The target was a phosphodiester glycosidase domain-containing protein from Bacillota.

Target sequence: MLDTFVRSSAKQTGATEINYALFADETKETAAQTAEQSSAGTDASGTAGSTASSAQTGSQTAAETAGTTGAETKKRSAQTQQAYTDPLSEAYAAEESPAKSADTSASGSETAAPETETVTEPPVEFVNSDTVYQDENIRIAISEYTENDTAVYVADVQLSSAEYLKTAFANDTFGKNVTAKTSEIAAANNAILAVNGDFYGTHNSGYVIRNGILYRETDRANTDYLCIMADGSFFITTGAEYTAQELLDMGTWQCFMFGPRLIENGIINVDDNSEVARAMASNPRTAIGIVDELHYLFVVSDGRTSESDGLSLSQLAEFMQRLGAQTAYNLDGGGSSTMVFNGSLINNPTTSGRSIKERSVSDIVYIGY

Starting minibinder: SREALEARLRALIAEKAPLMREYYGLQSRYMASDDDEEMSSLNSQMEAVEDKADPVYLKILATKRQILAL

Structure prediction before any mutation:
Amino acid sequence: MLDTFVRSSAKQTGATEINYALFADETKETAAQTAEQSSAGTDASGTAGSTASSAQTGSQTAAETAGTTGAETKKRSAQTQQAYTDPLSEAYAAEESPAKSADTSASGSETAAPETETVTEPPVEFVNSDTVYQDENIRIAISEYTENDTAVYVADVQLSSAEYLKTAFANDTFGKNVTAKTSEIAAANNAILAVNGDFYGTHNSGYVIRNGILYRETDRANTDYLCIMADGSFFITTGAEYTAQELLDMGTWQCFMFGPRLIENGIINVDDNSEVARAMASNPRTAIGIVDELHYLFVVSDGRTSESDGLSLSQLAEFMQRLGAQTAYNLDGGGSSTMVFNGSLINNPTTSGRSIKERSVSDIVYIGY
Amino acid sequence: SREALEARLRALIAEKAPLMREYYGLQSRYMASDDDEEMSSLNSQMEAVEDKADPVYLKILATKRQILAL
Repeated sequence: MLDTFVRSSAKQTGATEINYALFADETKETAAQTAEQSSAGTDASGTAGSTASSAQTGSQTAAETAGTTGAETKKRSAQTQQAYTDPLSEAYAAEESPAKSADTSASGSETAAPETETVTEPPVEFVNSDTVYQDENIRIAISEYTENDTAVYVADVQLSSAEYLKTAFANDTFGKNVTAKTSEIAAANNAILAVNGDFYGTHNSGYVIRNGILYRETDRANTDYLCIMADGSFFITTGAEYTAQELLDMGTWQCFMFGPRLIENGIINVDDNSEVARAMASNPRTAIGIVDELHYLFVVSDGRTSESDGLSLSQLAEFMQRLGAQTAYNLDGGGSSTMVFNGSLINNPTTSGRSIKERSVSDIVYIGY
Repeated sequence: SREALEARLRALIAEKAPLMREYYGLQSRYMASDDDEEMSSLNSQMEAVEDKADPVYLKILATKRQILAL
């Protein structure tokens, strides 16, 4: 009866890892620009804009070195290029810049002072409370909402790099029916924030990419995959469009196999099956979304209790759209839905509503080092 | 023609819809279960429904690509 696959890490060797340089390029360019500003004697541009320079100069330098291309990635890029991102990003860019009104103050009028914006960008104050964690790379804020007679917990996550958005397997083992509680996996990995992952461990098919390592390339038909890219972007696709190796070569950091997709380009898109989304029973839910570059939402709802009815997929998507998610994706739910922050359970996990306890899961999505 | 392809697309979506309702109904029962044998059975039933839905889904994708090529 018990059918257990234990795929050794043999597939994790050789060409089955992401190019980790994809994380370093933006960091190196930012550090180089900061060092260039600090070296003062090399203030080559000396322009009024030099003070925000690490971002600007990084962009210019990245553009020069971003010519790494494979023929396969070019084809995939062309298809995703038509994937309709331009109108929404253009529409929201202007709303995003109130903090950048520095161009009006013409920090350039204090040419010696404008460089202080990169240098005087205030040191990130370390914060660690019951609802907020903040350091130089990670900012997390936990909020509670009531939606559709259901408690919903949201972690607003802002990162300096996608490398801090990680995954961990139960017992550090890729395998069928290998499970542990979300809180236990989180503690074992020193996770600051964690939610349950997908249900890969209950299936023999479906792409599995975790922390840039390809573990399973067998496609699961009619499955929306969420790919979290090394540049921090979200990309939703299917095995009819890409192989797992192609996704890894494109820079996929994480790939999940639960779904469905909830939001694309800021528009609720529960597949072509919006009727199905409305028909789904209310449940505890777990979802992840992206609002803007390196700005994520981790969402967990309660359900099946007298205090919380649970959410349908449509209600979950509508809520996340209201929070500004541009892409959102559904993860394992029901008894698996669990959020952990600073070692404490945030929600009230339950399978049947009879008791509050975690159901063991195959893996977690977490924020940490 | 565009009209013919759009009608085919609507028909394929309508053919897939009841299969996806069945699939998500099974998934909802899976999410509400803490019985390993029941969970395993529900996963197998979900896979059986997917086997029926997959050919329709691939036709939907092909039809969408033909429309985009116009």

All structures and effects reported here came from predicting each complex and rating its interface, and none was measured.

The first mutant was Lys16Val, in the binder's first helix, where the lysine hydrogen-bonded to the target's Asn222. Against the starting design, the change was predicted to impair binding. The mutant could not be placed reliably on the target, perhaps because valine is short and has no polar tip to make that bond.

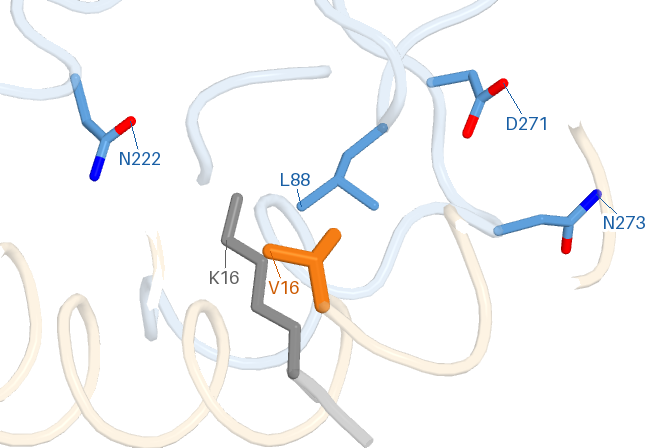
Lys16Val near the target's Asn222, with the old side chain gray, the new one orange and target residues blue. The close-ups each come from a single predicted structure, whose polar contacts are dashed; the discussion ignores those that don't recur across predictions.

Met31Asp/Tyr57Phe altered both helices. Met31 lay against the target's Asn283, Gly333 and Gly334, its backbone bonding to Gly335 and Arg359, while Tyr57 touched the target's Asn222 and hydrogen-bonded to Thr238. The modelled interaction got weaker, and its geometry was uncertain. Either putting a charge in methionine's place or removing the tyrosine hydroxyl could have been responsible.

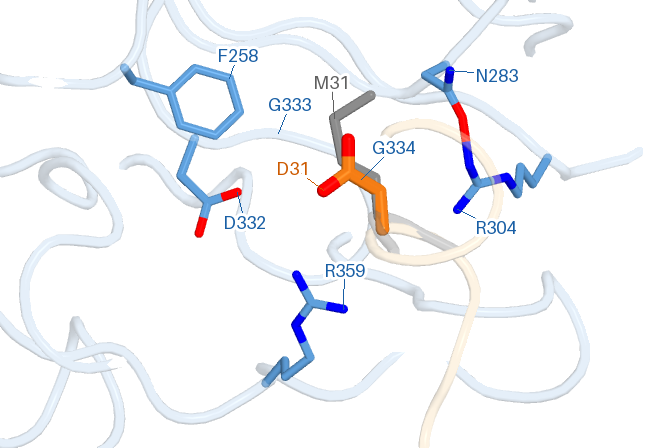
Met31Asp, laid onto the earlier pose, near the target's Asn283, Gly333, Gly334 and Arg359.

Tyr23Ser removed a first-helix ring whose hydroxyl bonded to the target's Arg220. Predicted binding was about the same, and the starting design remained the running best. Serine made no lasting contact and the binder shifted, suggesting that the bond was dispensable or that the new position compensated.

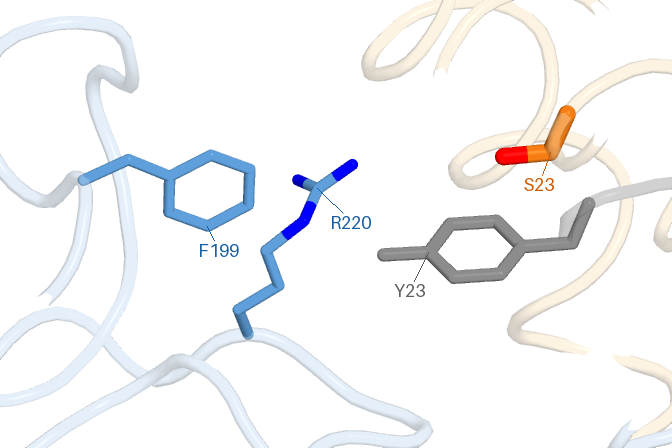
Tyr23Ser with the target's Phe199 and Arg220.

Tyr30Ile/Tyr57Phe paired the earlier change at 57 with one late in the first helix. Tyr30 rested on the target's Phe199 and hydrogen-bonded to Asp332 and, through its backbone, to Arg359. The pair was expected to hurt. No dependable binding geometry emerged; both hydroxyls had gone, and their contributions could not be separated.

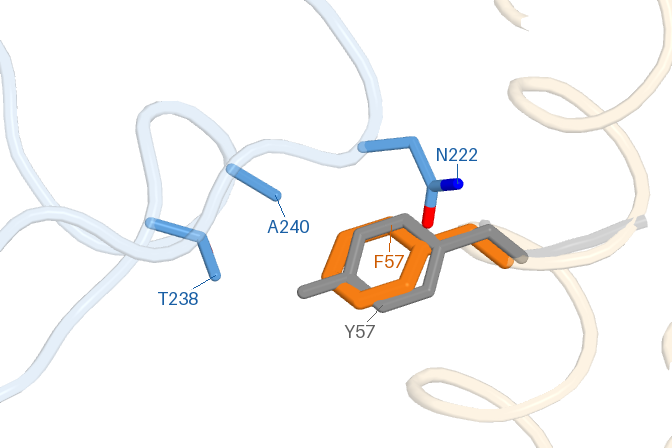
Tyr57Phe, laid onto the earlier pose, with the target's Asn222, Thr238 and Ala240.

Tyr30Arg replaced the same tyrosine, beside the target's Phe199 and Asp332, on its own. The modelled interaction became much stronger, and this mutant became the running best. Arginine kept the Phe199 packing and the backbone bond to Arg359, and formed a salt bridge with Asp332. The binder's Glu47 also gained a bond to the backbone of the target's Asn204. A long side chain ending in a positive charge apparently suited both the ring and the acid, enough to outweigh the like charge of Arg359 nearby.

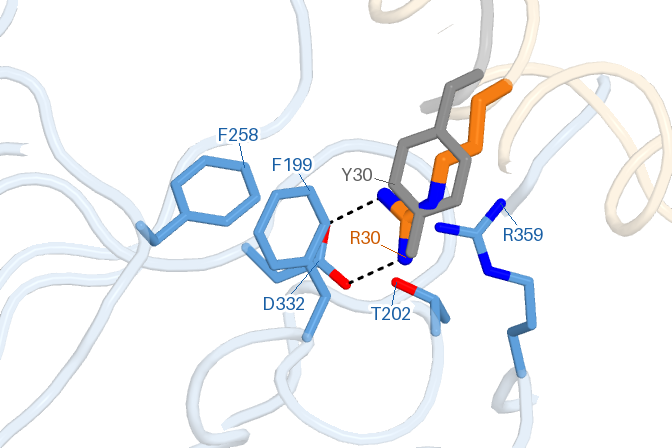
Tyr30Arg among the target's Phe199, Thr202, Phe258, Asp332 and Arg359.

Ser40Asp changed a second-helix residue that had no stable contact with the target. It was predicted to impair binding relative to the running best. Aspartate only grazed the target's Asn177, and the binder's Glu50 lost its packing on the target's Arg220. These contacts did not clearly explain the effect.

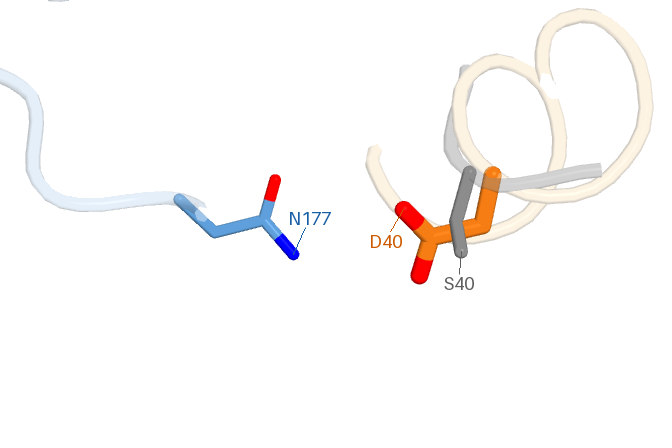
Ser40Asp beside the target's Asn177.

In Ala32His/Ala53His, the first alanine brushed the target's Arg304, Thr351 and Arg359, and the second had no regular partner. The combination was expected to hurt greatly. His32 bonded to and lay against the target's Arg304, and His53 reached Asn222, but the binder lost the Lys16 bond to Asn222 and the Glu50 packing on Arg220. One or both rings may have displaced more useful contacts than they added.

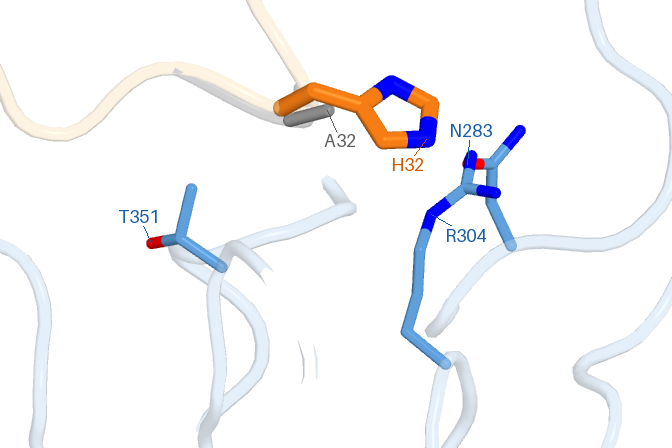
Ala32His with the target's Asn283, Arg304 and Thr351.

Tyr57Gly removed a side chain that, in the running best, covered the target's Ala221 and Asn222. The modelled interaction weakened. Glycine scarcely reached Asn222, and the binder's Gln27 lost contact with the target's Phe258. New links from the binder's Asp34 and Asp54 to the target's Lys357 and Asn222 did not make up the difference. Lost packing was a likely cause, and glycine also tends to destabilize helices.

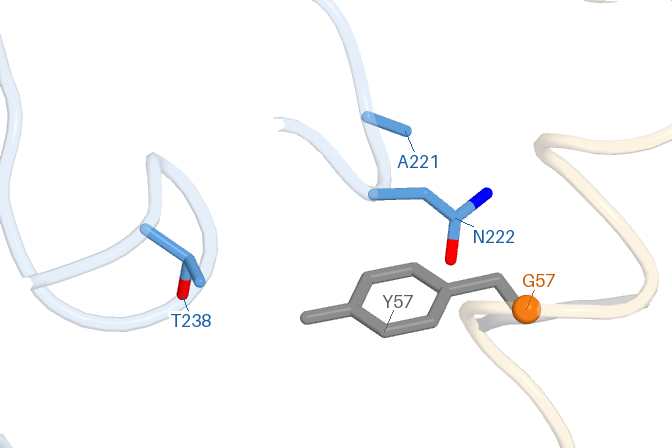
Tyr57Gly with the target's Ala221, Asn222 and Thr238.

Met20Phe exchanged a first-helix methionine that leaned on the target's Val276. Predicted binding hardly moved, and the change was not kept. Phenylalanine found no consistent partner, so the methionine contact probably contributed little.

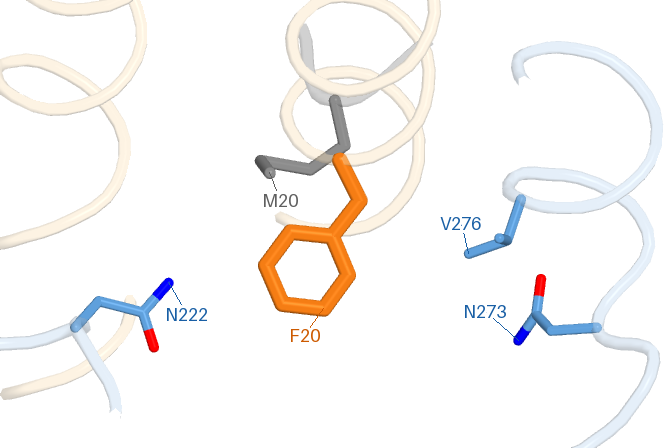
Met20Phe near the target's Asn222, Asn273 and Val276.

Arg30Glu reversed the charge of the residue that lay on the target's Phe199 and paired with Asp332. This was predicted to impair binding severely. Glutamate kept the backbone bond and made a salt bridge to the target's Arg359, but lost both other partners. Together with the tyrosine and arginine results, this implied that complementing Asp332 and covering Phe199 mattered more than matching the charge of Arg359.

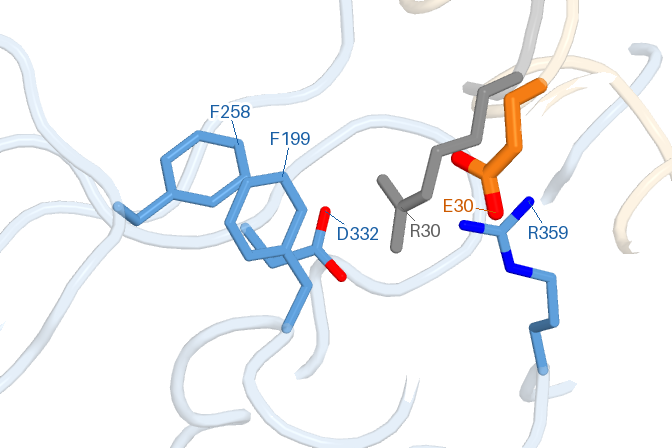
Arg30Glu with the target's Phe199, Phe258, Asp332 and Arg359.

Gln27Arg/Asp54Glu lengthened two side chains. Gln27 touched the target's Phe258, while Asp54 sat on the target's Ala221 and bonded to the backbone of Ala221 and Asn222. The modelled interaction got far weaker. Arg27 kept its packing and added bonds to the backbone of Phe258 and Gly259, and the binder's Ser28 bonded to the target's Asn283. Glu54, however, lost both backbone bonds. Its extra methylene may have overshot the loop, though Arg27 could also have been at fault.

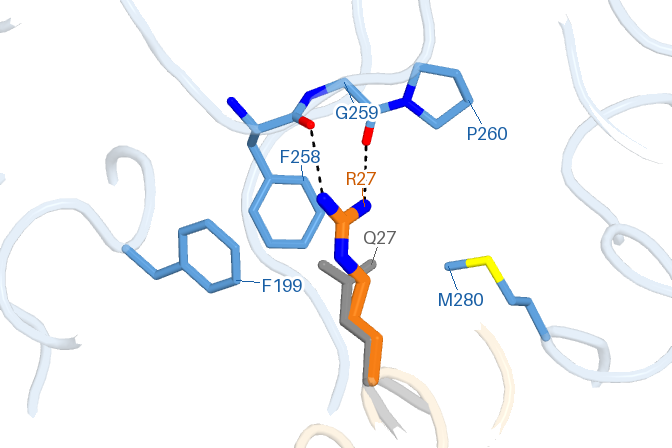
Gln27Arg near the target's Phe199, Phe258 and Gly259, with the old binder laid onto the new pose.

Leu58Tyr/Leu61Pro changed two second-helix leucines, one against the target's Ala221 and the other just reaching Ala240. A large loss of binding was predicted. Tyr58 kept its contact and added a hydrogen bond to the target's Asp219, while Pro61 remained marginal. Proline lacks the amide hydrogen a helix needs and was a plausible cause, but it was not tested alone.

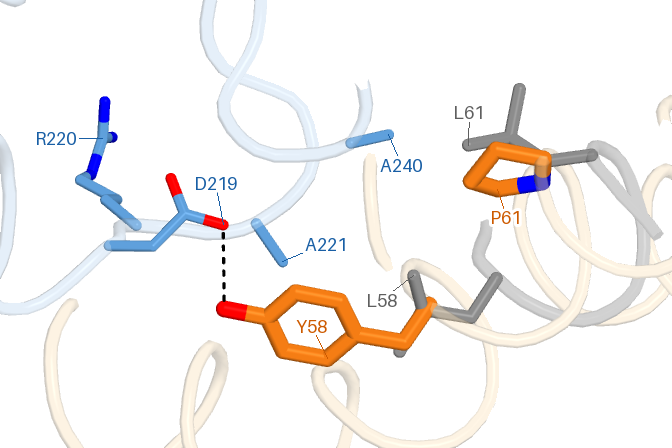
Leu58Tyr/Leu61Pro with the target's Asp219, Arg220, Ala221 and Ala240.

Arg8Glu/Ala53Ile changed one residue in each helix, neither in sustained contact with the target. The pair was expected to help, and both changes joined Arg30 in the running best. Glu8 stayed clear of the interface, whereas Ile53 settled against the target's Asn222. That packing may have helped, but a charge effect from Glu8 could not be excluded. Histidine had also reached Asn222 in a much weaker double mutant, so contact there was no guarantee.

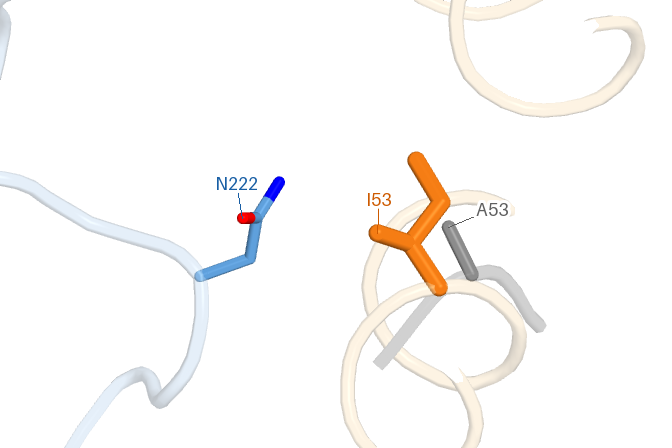
Ala53Ile beside the target's Asn222.

Gly25His/Gln27Met replaced a first-helix glycine that skimmed the target's Ala279 and the glutamine on the target's Phe258. The modelled interaction weakened sharply. Yet Met27 spread across the target's Phe199, Phe258 and Met280, His25 still only skimmed Ala279, and the binder's Glu47 gained a salt bridge to the target's Lys176. The contacts left this result unexplained.

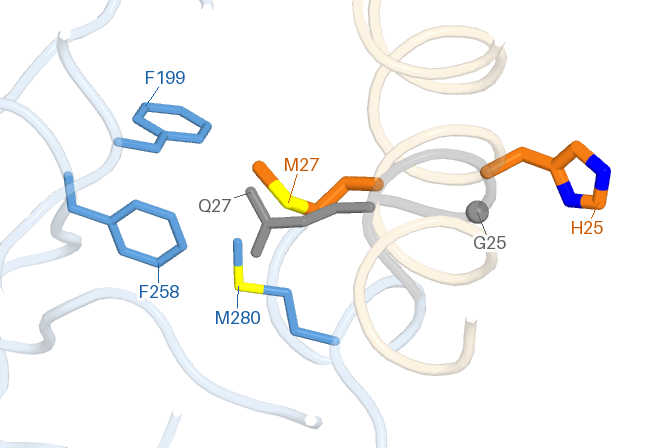
Gln27Met and Gly25His, with the target's Phe199, Phe258 and Met280.

Tyr24Glu/Asp54Ser involved two well-connected residues. Tyr24 lay on the target's Val276 and Met280; Asp54 bonded to the target's backbone at Ala221 and Asn222 and by now also formed a salt bridge with Arg220. The changes were expected to hurt badly. Both replacements made only glancing contacts, and the binder shifted. Its Tyr23 bonded to Arg220, but its Glu50 and Asp51 let go of that residue and its Leu58 left Ala221. A charge facing a hydrophobic patch and the loss of a carboxylate could each have contributed.

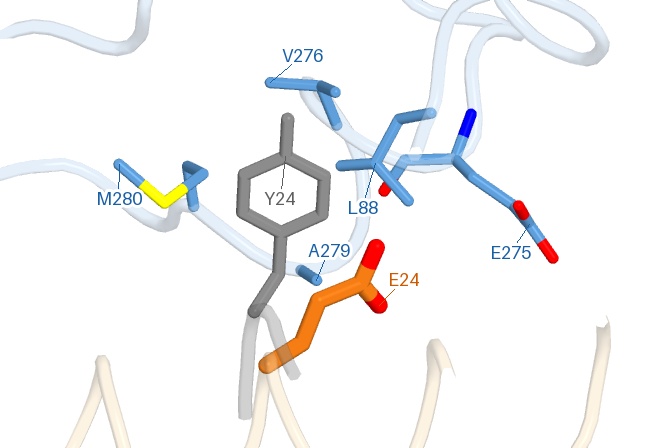
Tyr24Glu with the target's Glu275, Val276, Ala279 and Met280.

Met39Leu/Ser44Asp changed a second-helix methionine resting on the target's Arg359 and a serine with no persistent contact. Predicted binding was essentially unchanged, and neither change was kept. Leu39 nearly lost Arg359, while the binder's Asp44 and Asp34 formed salt bridges with the target's Lys176 and Lys357, respectively. Gains and losses may have cancelled, or all may have been small.

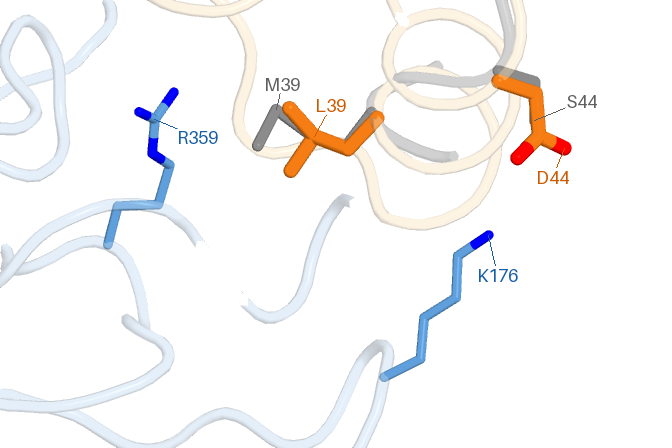
Met39Leu/Ser44Asp with the target's Lys176 and Arg359.

The best design overall was Arg8Glu/Tyr30Arg/Ala53Ile, which had a confidently modelled interface and was predicted to bind far better than the starting design.

Final sequence: SREALEAELRALIAEKAPLMREYYGLQSRRMASDDDEEMSSLNSQMEAVEDKIDPVYLKILATKRQILAL

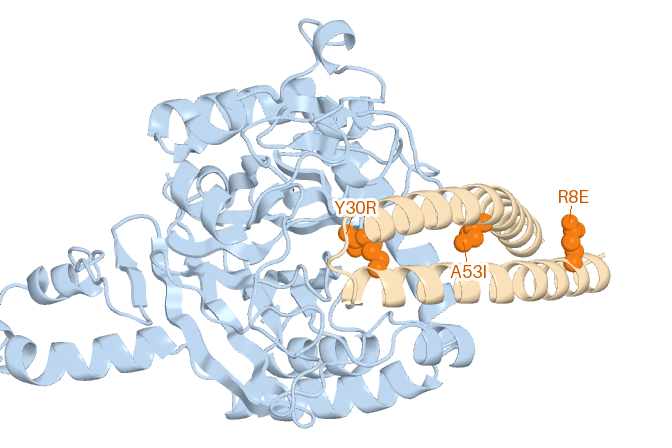
The final complex, with the target pale blue, the binder pale orange and the side chains that differ from the start as orange spheres.

The predictions favored, most clearly, arginine at binder position 30, long enough to cover the target's Phe199 and positively charged to pair with Asp332. Single changes also supported Lys16 as a hydrogen-bond donor to the target's Asn222 and Tyr57 as a large ring over Ala221 and Asn222. Double mutants gave less direct support to Tyr24 on the target's hydrophobic Val276 and Met280, Gln27 on Phe258, Met31 against the glycine-rich loop, and a short acid at 54 to engage Arg220 and the adjoining backbone. Isoleucine at 53 was favored in company with Glu8, while binder positions 20 and 23 tolerated the replacements tried.

The predictions disfavored an acid at binder position 30 or 40, valine at 16 and glycine at 57 and, less certainly, proline within the second helix or histidines at 32 and 53. They also gave little reason to add contacts for their own sake, since several mutants gained hydrogen bonds or salt bridges while the modelled interaction got weaker.